# Tuning an antibody Fv against a helix-turn-helix regulator

An asparagine near the end of a helix is the landmark of this site, and the starting antibody surrounds it with aromatic side chains. The target is a helix-turn-helix transcriptional regulator from Eubacteriales, possibly just one domain of it.

Target sequence: MTYNDNIKRLREQHGMSQAEVANAIGVSKAAVCGWELGNKTLSIANLCCLADLFLVTTDEILGRRSK

Starting Fv: VH: EVQLVESGGGLIQPGGSLRLSCSASEFTLSDDAMTWVRQAPGKGLEWVSIIYSDGYTNYADSVKGRFSISRDDSRNTLYLQMNSLRAEDTAVYYCARDDDDDEDDSGQLVFDIWGQGTMVTVSS VL: QSALTQPPSASGSPGQSVTISCTGTRSLVGGFNHVSWYQQHPGKAPKLIISEATKRPSGVPARFSGSKSGNRASLTVSGLQTEDEADYYCSSSDLALRAWVFGTGTKVTVL

The two are predicted to dock like this:
Amino acid sequence: MTYNDNIKRLREQHGMSQAEVANAIGVSKAAVCGWELGNKTLSIANLCCLADLFLVTTDEILGRRSK
Amino acid sequence: EVQLVESGGGLIQPGGSLRLSCSASEFTLSDDAMTWVRQAPGKGLEWVSIIYSDGYTNYADSVKGRFSISRDDSRNTLYLQMNSLRAEDTAVYYCARDDDDDEDDSGQLVFDIWGQGTMVTVSS
Amino acid sequence: QSALTQPPSASGSPGQSVTISCTGTRSLVGGFNHVSWYQQHPGKAPKLIISEATKRPSGVPARFSGSKSGNRASLTVSGLQTEDEADYYCSSSDLALRAWVFGTGTKVTVL
Repeated sequence: MTYNDNIKRLREQHGMSQAEVANAIGVSKAAVCGWELGNKTLSIANLCCLADLFLVTTDEILGRRSK
Repeated sequence: EVQLVESGGGLIQPGGSLRLSCSASEFTLSDDAMTWVRQAPGKGLEWVSIIYSDGYTNYADSVKGRFSISRDDSRNTLYLQMNSLRAEDTAVYYCARDDDDDEDDSGQLVFDIWGQGTMVTVSS
Repeated sequence: QSALTQPPSASGSPGQSVTISCTGTRSLVGGFNHVSWYQQHPGKAPKLIISEATKRPSGVPARFSGSKSGNRASLTVSGLQTEDEADYYCSSSDLALRAWVFGTGTKVTVL
């Protein structure tokens, strides 16, 4: 749940469509859509690709905070 | 059963224009990407262009500004408009897409369904 | 030329194993990108034989296997058969290039 909202937020903050994100990390547009809706599991590989693309940590995408 | 069929190839002079078509049969175009890949005679595969269902497009540097990809979902057809053709554009042009089978765990976009190709020859 | 480098040829006798390498940068192979492999017989369209570095699509024989370590992906054809004589291409997408890249290609000959 938390990561789907964060992916959408980060994508929109970078001014990117779902297709632009998909093209940038070599996935289908359906995969990006599925992550944002919470209908698709995010793999570790794609989590890392998204973090690199958006220049954030994986914790920011996952919604994990320092304790 | 699932088929992509390219057409519109032929012999053209340098500087000319040509439009390729790729028709899908036995399925509708997905809500996802369609691509063109080319292969010069005796050479390897080269990605040319991709279009997503929302209209986002991307091109290889070698064709950027000269080629334009488009799709018409009502006709179940993908197009490649090629302008300012050069000898180095001589190749078999394939259209390709990912299979619509099941959700992939990774979502990696691969080219699982290919047409037979159409030959474009740019020569005087 | 292509940033994915493959040996130009490889050969083996029927029943042997042949391994084809695909070497690239971290952004193409060594990072988190998945590598795919395509087989192409003369005059035919390419056929996907490996996705996600190791997965075989339905209908691809089990004698085809893929692996990845560091900046190198490998395709192994075990139990080599005459119909395996073809050109083989690795492929990946690149975060920096925002493009699909095909390897230089390997012609496999069955002796």

All structures and binding outcomes here are computer predictions, not measurements. HC and LC mark the antibody's heavy and light chains, each numbered sequentially. The parent sequence is the best design so far, and it changes only when a variant beats it.

## Trial 1: HC Y52W, N58T, S106D

In CDR-H2, HC Y52 lies against target A19, A22, N23 and K29, and HC N58 hydrogen-bonds to target N23. In CDR-H3, the HC S106 backbone bonds to target N46. Modeled together, the substitutions appear to impair binding severely.

HC D106 adds bonds to target S43 and N46, but HC W52 touches only target A22 and N23, and HC T58 disengages. The weakened CDR-H2 grip may be responsible, though no single substitution can be blamed.

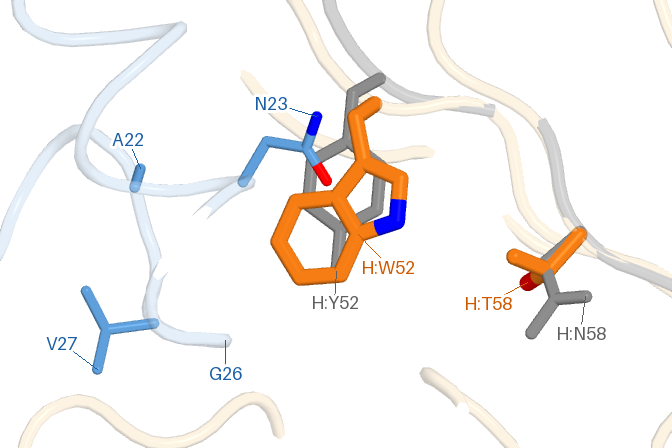
HC Y52W and N58T near target A22 and N23, with the parent overlaid on the new pose (old side chains gray, new orange, target blue). In every panel, a dashed line is a polar contact in that particular model; the description keeps to bonds found in a majority of the models.

## Trial 2: HC D54N, G107S, L109Q

HC D54 grazes target S17, A19 and K29. HC G107 and L109 pair backbone to backbone with target S28 and G26, respectively. The variant's predicted binding falls far below the parent's.

No reliable complex emerges. Backbone pairing needs a close approach, so a side chain at HC 107 may get in the way.

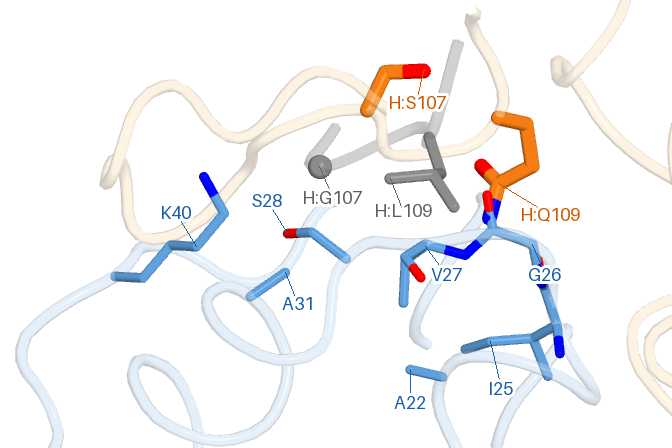
HC G107S and L109Q, overlaid on the parent pose, near target G26, V27 and S28.

## Trial 3: HC D104S, LC R98G

The HC D104 backbone bonds to target K40, while LC R98 in CDR-L3 rests on target A24. Against the parent baseline, the pair lowers predicted affinity.

HC S104 keeps its bond. LC G98 gains a backbone bond to target N23 but cannot cover A24, and HC D32 loses its hold on target S28 through A30. Lost packing plausibly outweighs the gains.

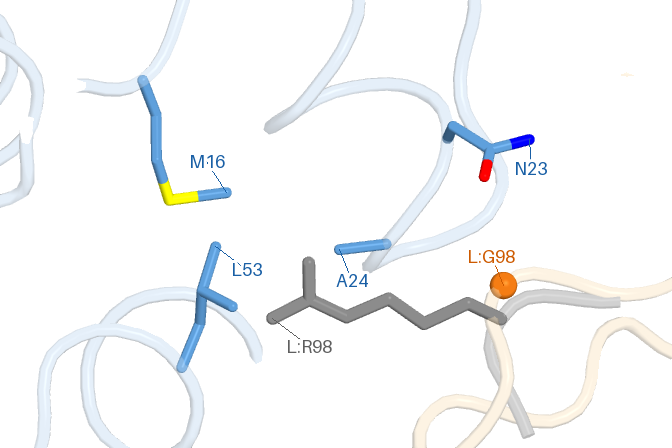
LC R98G beside target N23 and A24.

## Trial 4: LC N33Y, S93Y

LC N33 has no stable contact, and LC S93 only brushes target I25 and G26. In the model, these tyrosines leave binding essentially unaffected.

Both pack against target G26, and LC Y93 also covers target I25 and bonds to the N23 backbone. HC D32 lets go, however, so gains and losses may cancel.

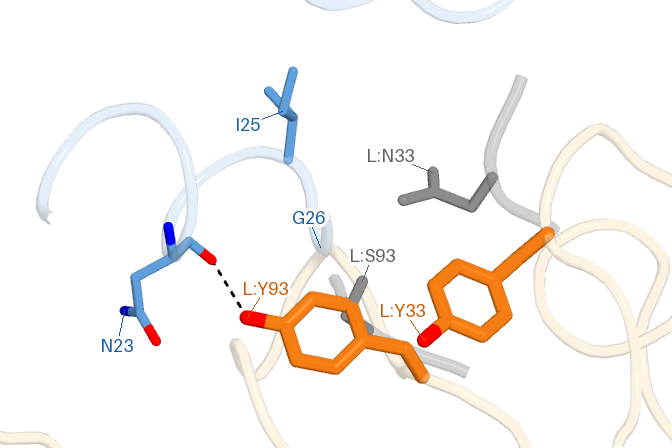
LC S93Y and N33Y near target N23, I25 and G26.

## Trial 5: HC Y52W, LC V29A

HC Y52 spans target A19, A22, N23 and K29, whereas LC V29 has no lasting contact. This variant is predicted to outperform the parent and becomes the new parent sequence.

HC W52 keeps that footprint, extends it to target S28 and hydrogen-bonds to N23. LC A29 stays off the target, and HC D32 disengages. The broad indole seems to suit this alanine-rich surface, although trial 1 suggests its fit depends on the other substitutions.

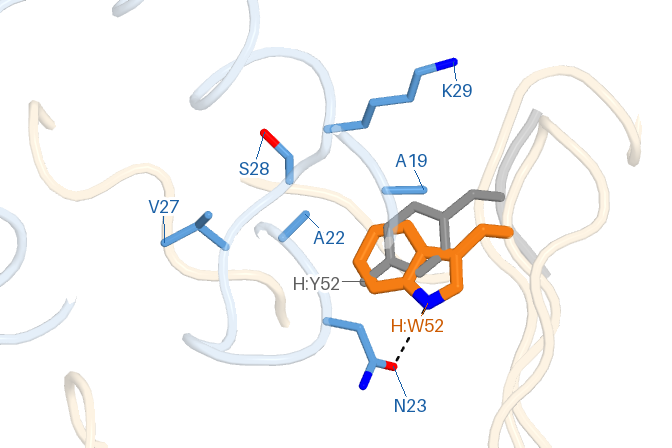
HC Y52W among target A19, A22, N23, S28 and K29.

## Trial 6: HC L109S, LC S93A

HC L109 covers target V27 and S28, and LC S93 now bonds to the target I25 backbone. Relative to the parent, computed affinity drops.

HC S109 retains the backbone bond to target G26 but no longer packs on S28, and LC A93 has no hydroxyl to offer. Either loss could matter.

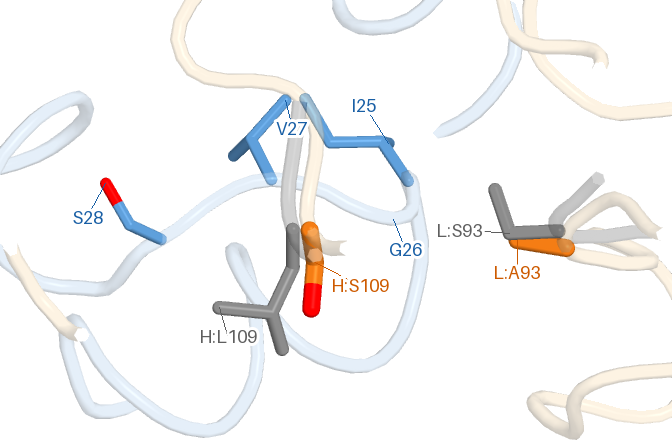
HC L109S and LC S93A along target I25 through S28.

## Trial 7: HC L109K, LC L95W, LC R98L

HC L109 sits on target V27 and S28, LC L95 on target I25 and D52, and LC R98 on target A24. The modeled combination appears to damage binding badly.

The complex has no dependable pose. Charge beside target V27 or excess bulk beside I25 are possible causes.

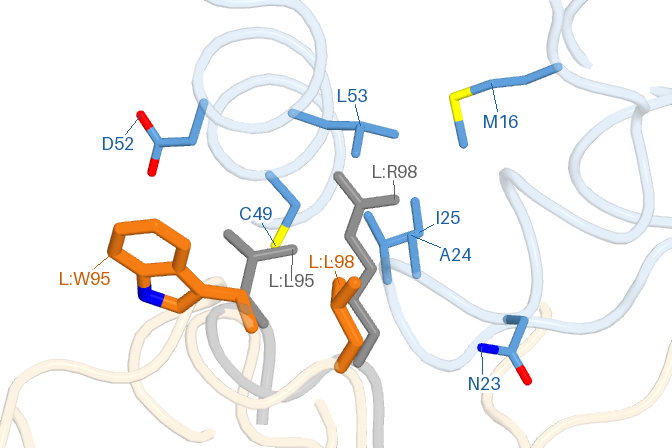
LC L95W and R98L, overlaid on the parent pose, near target A24, I25 and D52.

## Trial 8: HC D54S, HC G107R, LC L95I

HC D54 skims target S17, A19 and K29, HC G107 pairs with target S28, and LC L95 contacts target I25 and D52. Predicted binding trails the parent by a wide margin.

The model cannot settle on a placement. As in trial 2, both HC D54 and G107 are replaced, so their roles remain entangled.

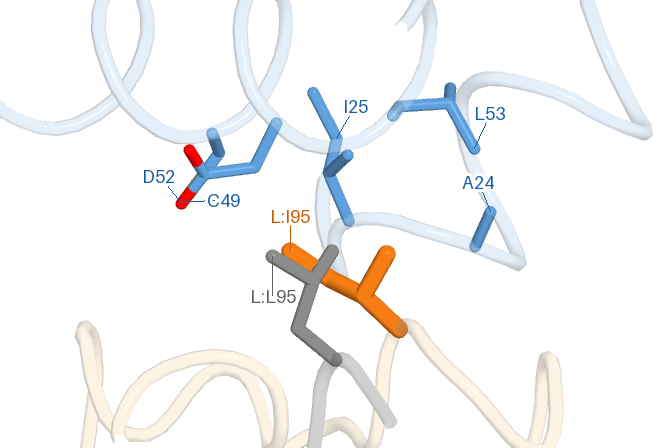
LC L95I near target I25, C49 and D52.

## Trial 9: HC D54S, HC S106Y, LC L95W

HC D54 lightly touches target S17, A19 and K29, HC S106 bonds to target N46, and LC L95 leans on target I25 and D52. Compared with the parent, expected affinity drops sharply.

No trustworthy pose is available to explain why. The large rings may crowd the site, or the aspartate may matter more than its contacts suggest.

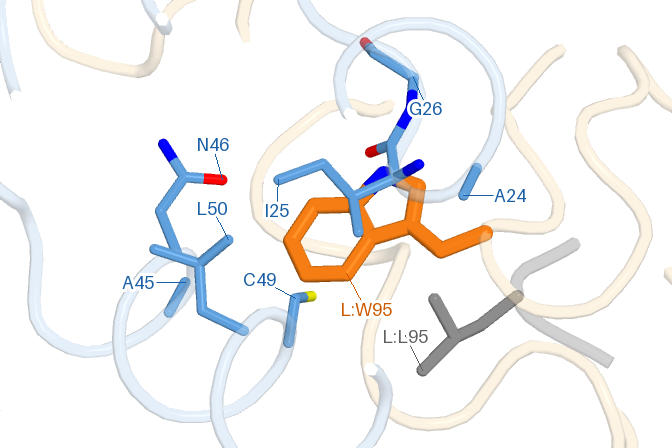
LC L95W, overlaid on the parent pose, near target I25, N46 and C49.

## Trial 10: HC S53N, N58D, L109Y

HC S53 just reaches target K29, HC N58 packs against target N23, and HC L109 covers target V27 and S28. Modeled binding appears unchanged, so the parent stays.

HC N53 and D58 bond to target K29 and N23, respectively. HC Y109 keeps the backbone pairing but packs only on target V27, and HC Y56 leaves target A19. This looks like an even trade.

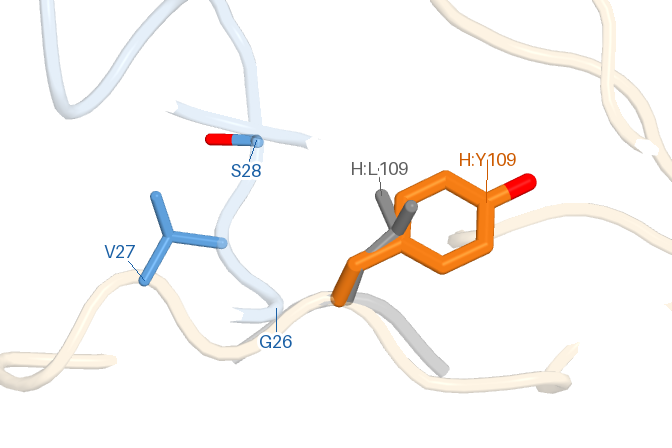
HC L109Y beside target G26, V27 and S28.

## Trial 11: HC I50W, L109R

HC I50 makes marginal contact with target N23, and HC L109 lies along target G26 through S28. The variant underperforms the parent in predicted binding.

HC R109 adds a bond to the target V27 backbone. HC W50 packs on target N23, but HC W52 loses its bond there and HC N58 its packing. The second indole may be displacing useful neighbors.

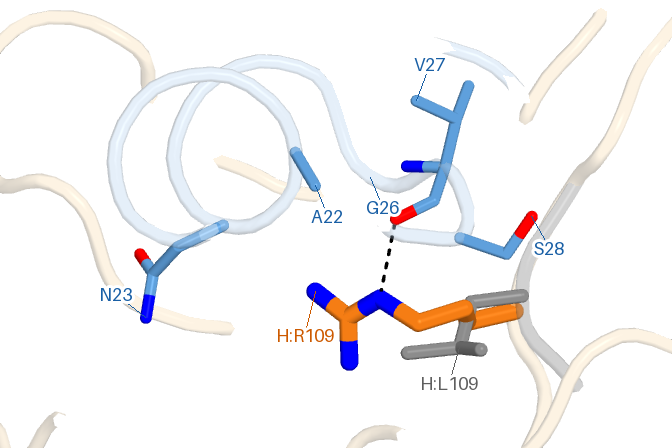
HC L109R near target G26, V27 and S28.

## Trial 12: HC D98E, S106D

HC D98 has no consistent contact, and HC S106 bonds to target N46 through its backbone. From the parent baseline, predicted affinity rises, and both substitutions carry forward.

HC D106 keeps that bond and adds one to target S43, while HC E98 merely grazes target S28. A better acceptor for the serine hydroxyl is a plausible explanation, though the same gain did not rescue trial 1.

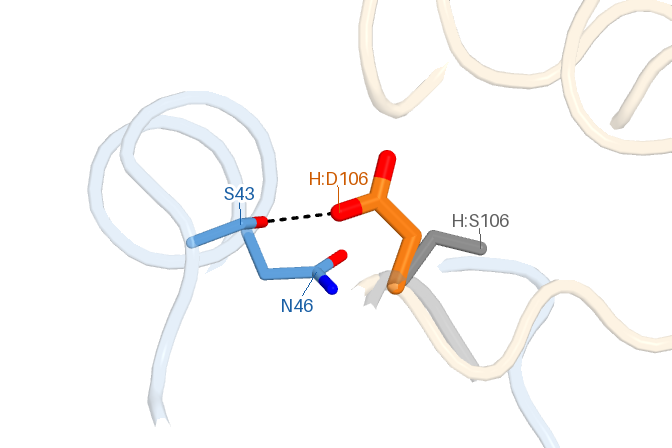
HC S106D with target S43 and N46.

## Trial 13: HC D104N, D106N

HC D104 now only brushes target K40, and HC D106 bonds to target S43 and N46. Swapping both for amides appears to leave modeled binding where it was, and the parent is retained.

The contacts persist, suggesting that HC 106 needs hydrogen bonding more than charge.

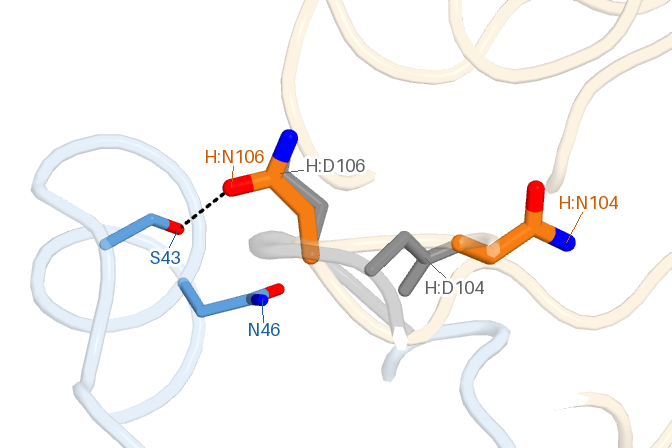
HC D106N and D104N, shown with target S43 and N46.

## Trial 14: HC S53K, Y56L, L109M

HC S53 grazes target K29, HC Y56 lies across target A19, E20 and N23, and HC L109 covers target V27 and S28. Predicted binding is far weaker than the parent's.

HC M109 preserves the leucine's contacts. HC K53 finds no partner, HC L56 shifts to target K29, and HC W52 loses its bond to target N23. Disruption of CDR-H2 is the likely cost.

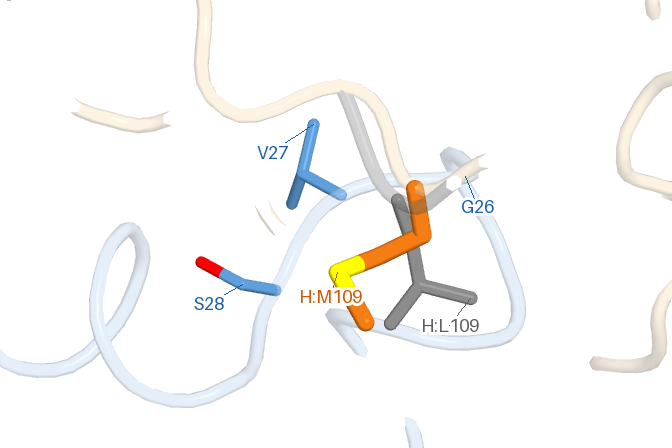
HC L109M along target G26, V27 and S28.

## Trial 15: HC N58T, LC G31R, LC N33D

HC N58 rests on target N23. In CDR-L1, LC G31 makes no steady contact and LC N33 now touches target A45. Measured against the parent's prediction, computed affinity increases, making this the parent sequence.

LC R31 bonds to target N46 and the I25 backbone while packing on C49. LC D33 stays on target A45, HC T58 gains a bond to target N23, and HC D101 forms a salt bridge with target K40. Arginine's reach probably helps, but its contribution is not isolated.

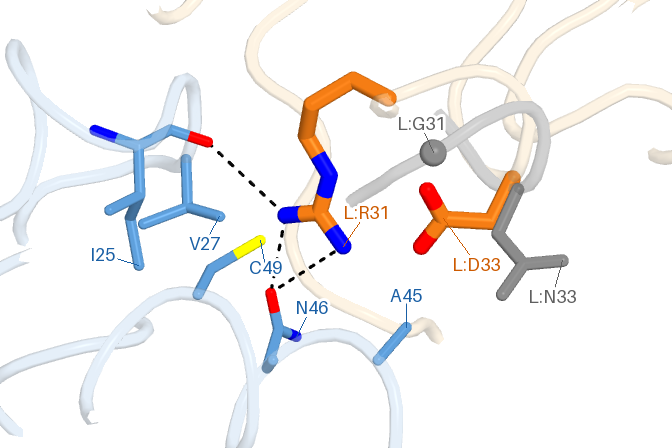
LC G31R and N33D near target I25, A45, N46 and C49.

## Trial 16: HC L109M, LC L95M

HC L109 covers target V27 and S28, and LC L95 contacts target I25. The methionines appear to have no net effect on modeled binding, so neither is kept.

Both preserve the packing, and LC M95 also reaches target C49. Flexible hydrophobic side chains seem acceptable here, further implicating CDR-H2 in trial 14.

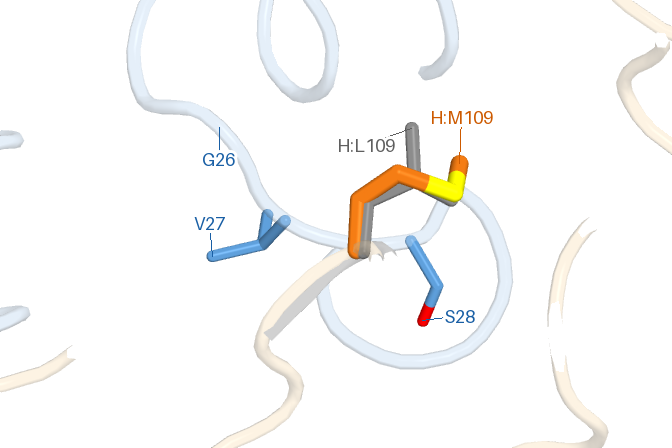
HC L109M beside target G26, V27 and S28.

## Trial 17: HC D54N, HC Y56H, LC R98Y

HC D54 now bonds to target S17, HC Y56 covers target A19, E20 and N23, and LC R98 sits on target A24. The variant's predicted binding lags far behind the parent's.

No credible pose forms. Every substitution alters a contact with the same stretch of target, so their effects cannot be separated.

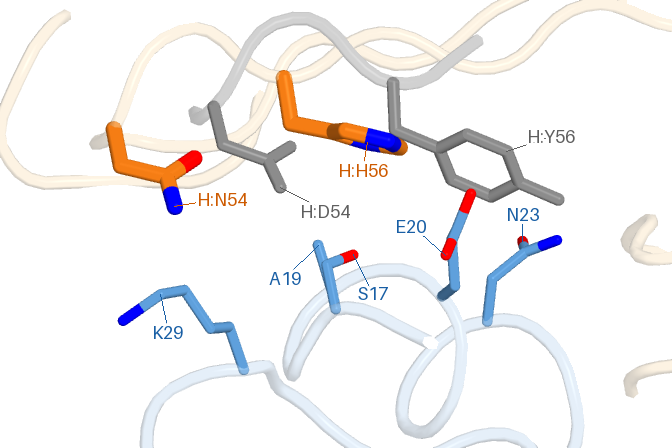
HC Y56H and D54N near target S17, A19, E20 and N23.

## The resulting design

The best design comes from trial 15, with a confidently modeled interface and much stronger predicted binding than the start. It carries HC Y52W, N58T, D98E and S106D, plus LC V29A, G31R and N33D. Those include all of trial 1's substitutions, so a poor combination need not rule out its members.

Final Fv: VH: EVQLVESGGGLIQPGGSLRLSCSASEFTLSDDAMTWVRQAPGKGLEWVSIIWSDGYTTYADSVKGRFSISRDDSRNTLYLQMNSLRAEDTAVYYCAREDDDDEDDDGQLVFDIWGQGTMVTVSS VL: QSALTQPPSASGSPGQSVTISCTGTRSLAGRFDHVSWYQQHPGKAPKLIISEATKRPSGVPARFSGSKSGNRASLTVSGLQTEDEADYYCSSSDLALRAWVFGTGTKVTVL

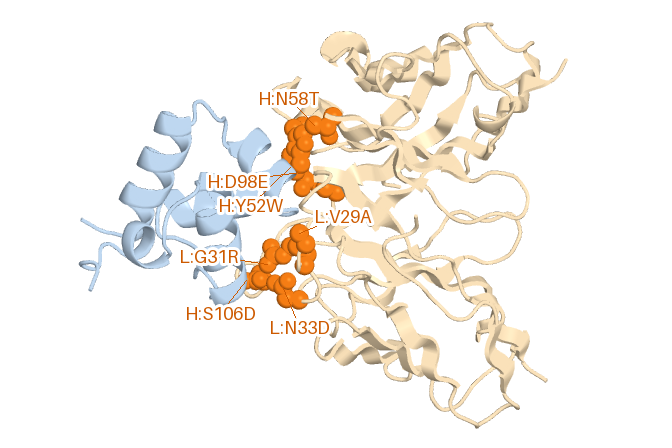
The final complex, with the target pale blue, the binder pale orange and side chains changed from the start as orange spheres.

## What this target wants

Around target A19 through N23, the predictions favor broad aromatics at HC 52 and 56, with a small polar residue at HC 58. Along target G26 through S28, they favor backbone pairing through HC G107 and HC 109, where leucine or methionine fits and tyrosine is tolerated.

Target S43 and N46 suit aspartate or asparagine at HC 106, while acidic HC D101 and D105 meet target K40. Target I25 suits leucine or methionine at LC 95, with LC R31 reaching across to target N46 and C49.

The predictions disfavor replacing HC D54, Y56, G107 or LC R98, putting serine, glutamine or a basic residue at HC 109, and placing tryptophan at HC 50 or LC 95. Each was tried only alongside other substitutions, so treat these as cautions.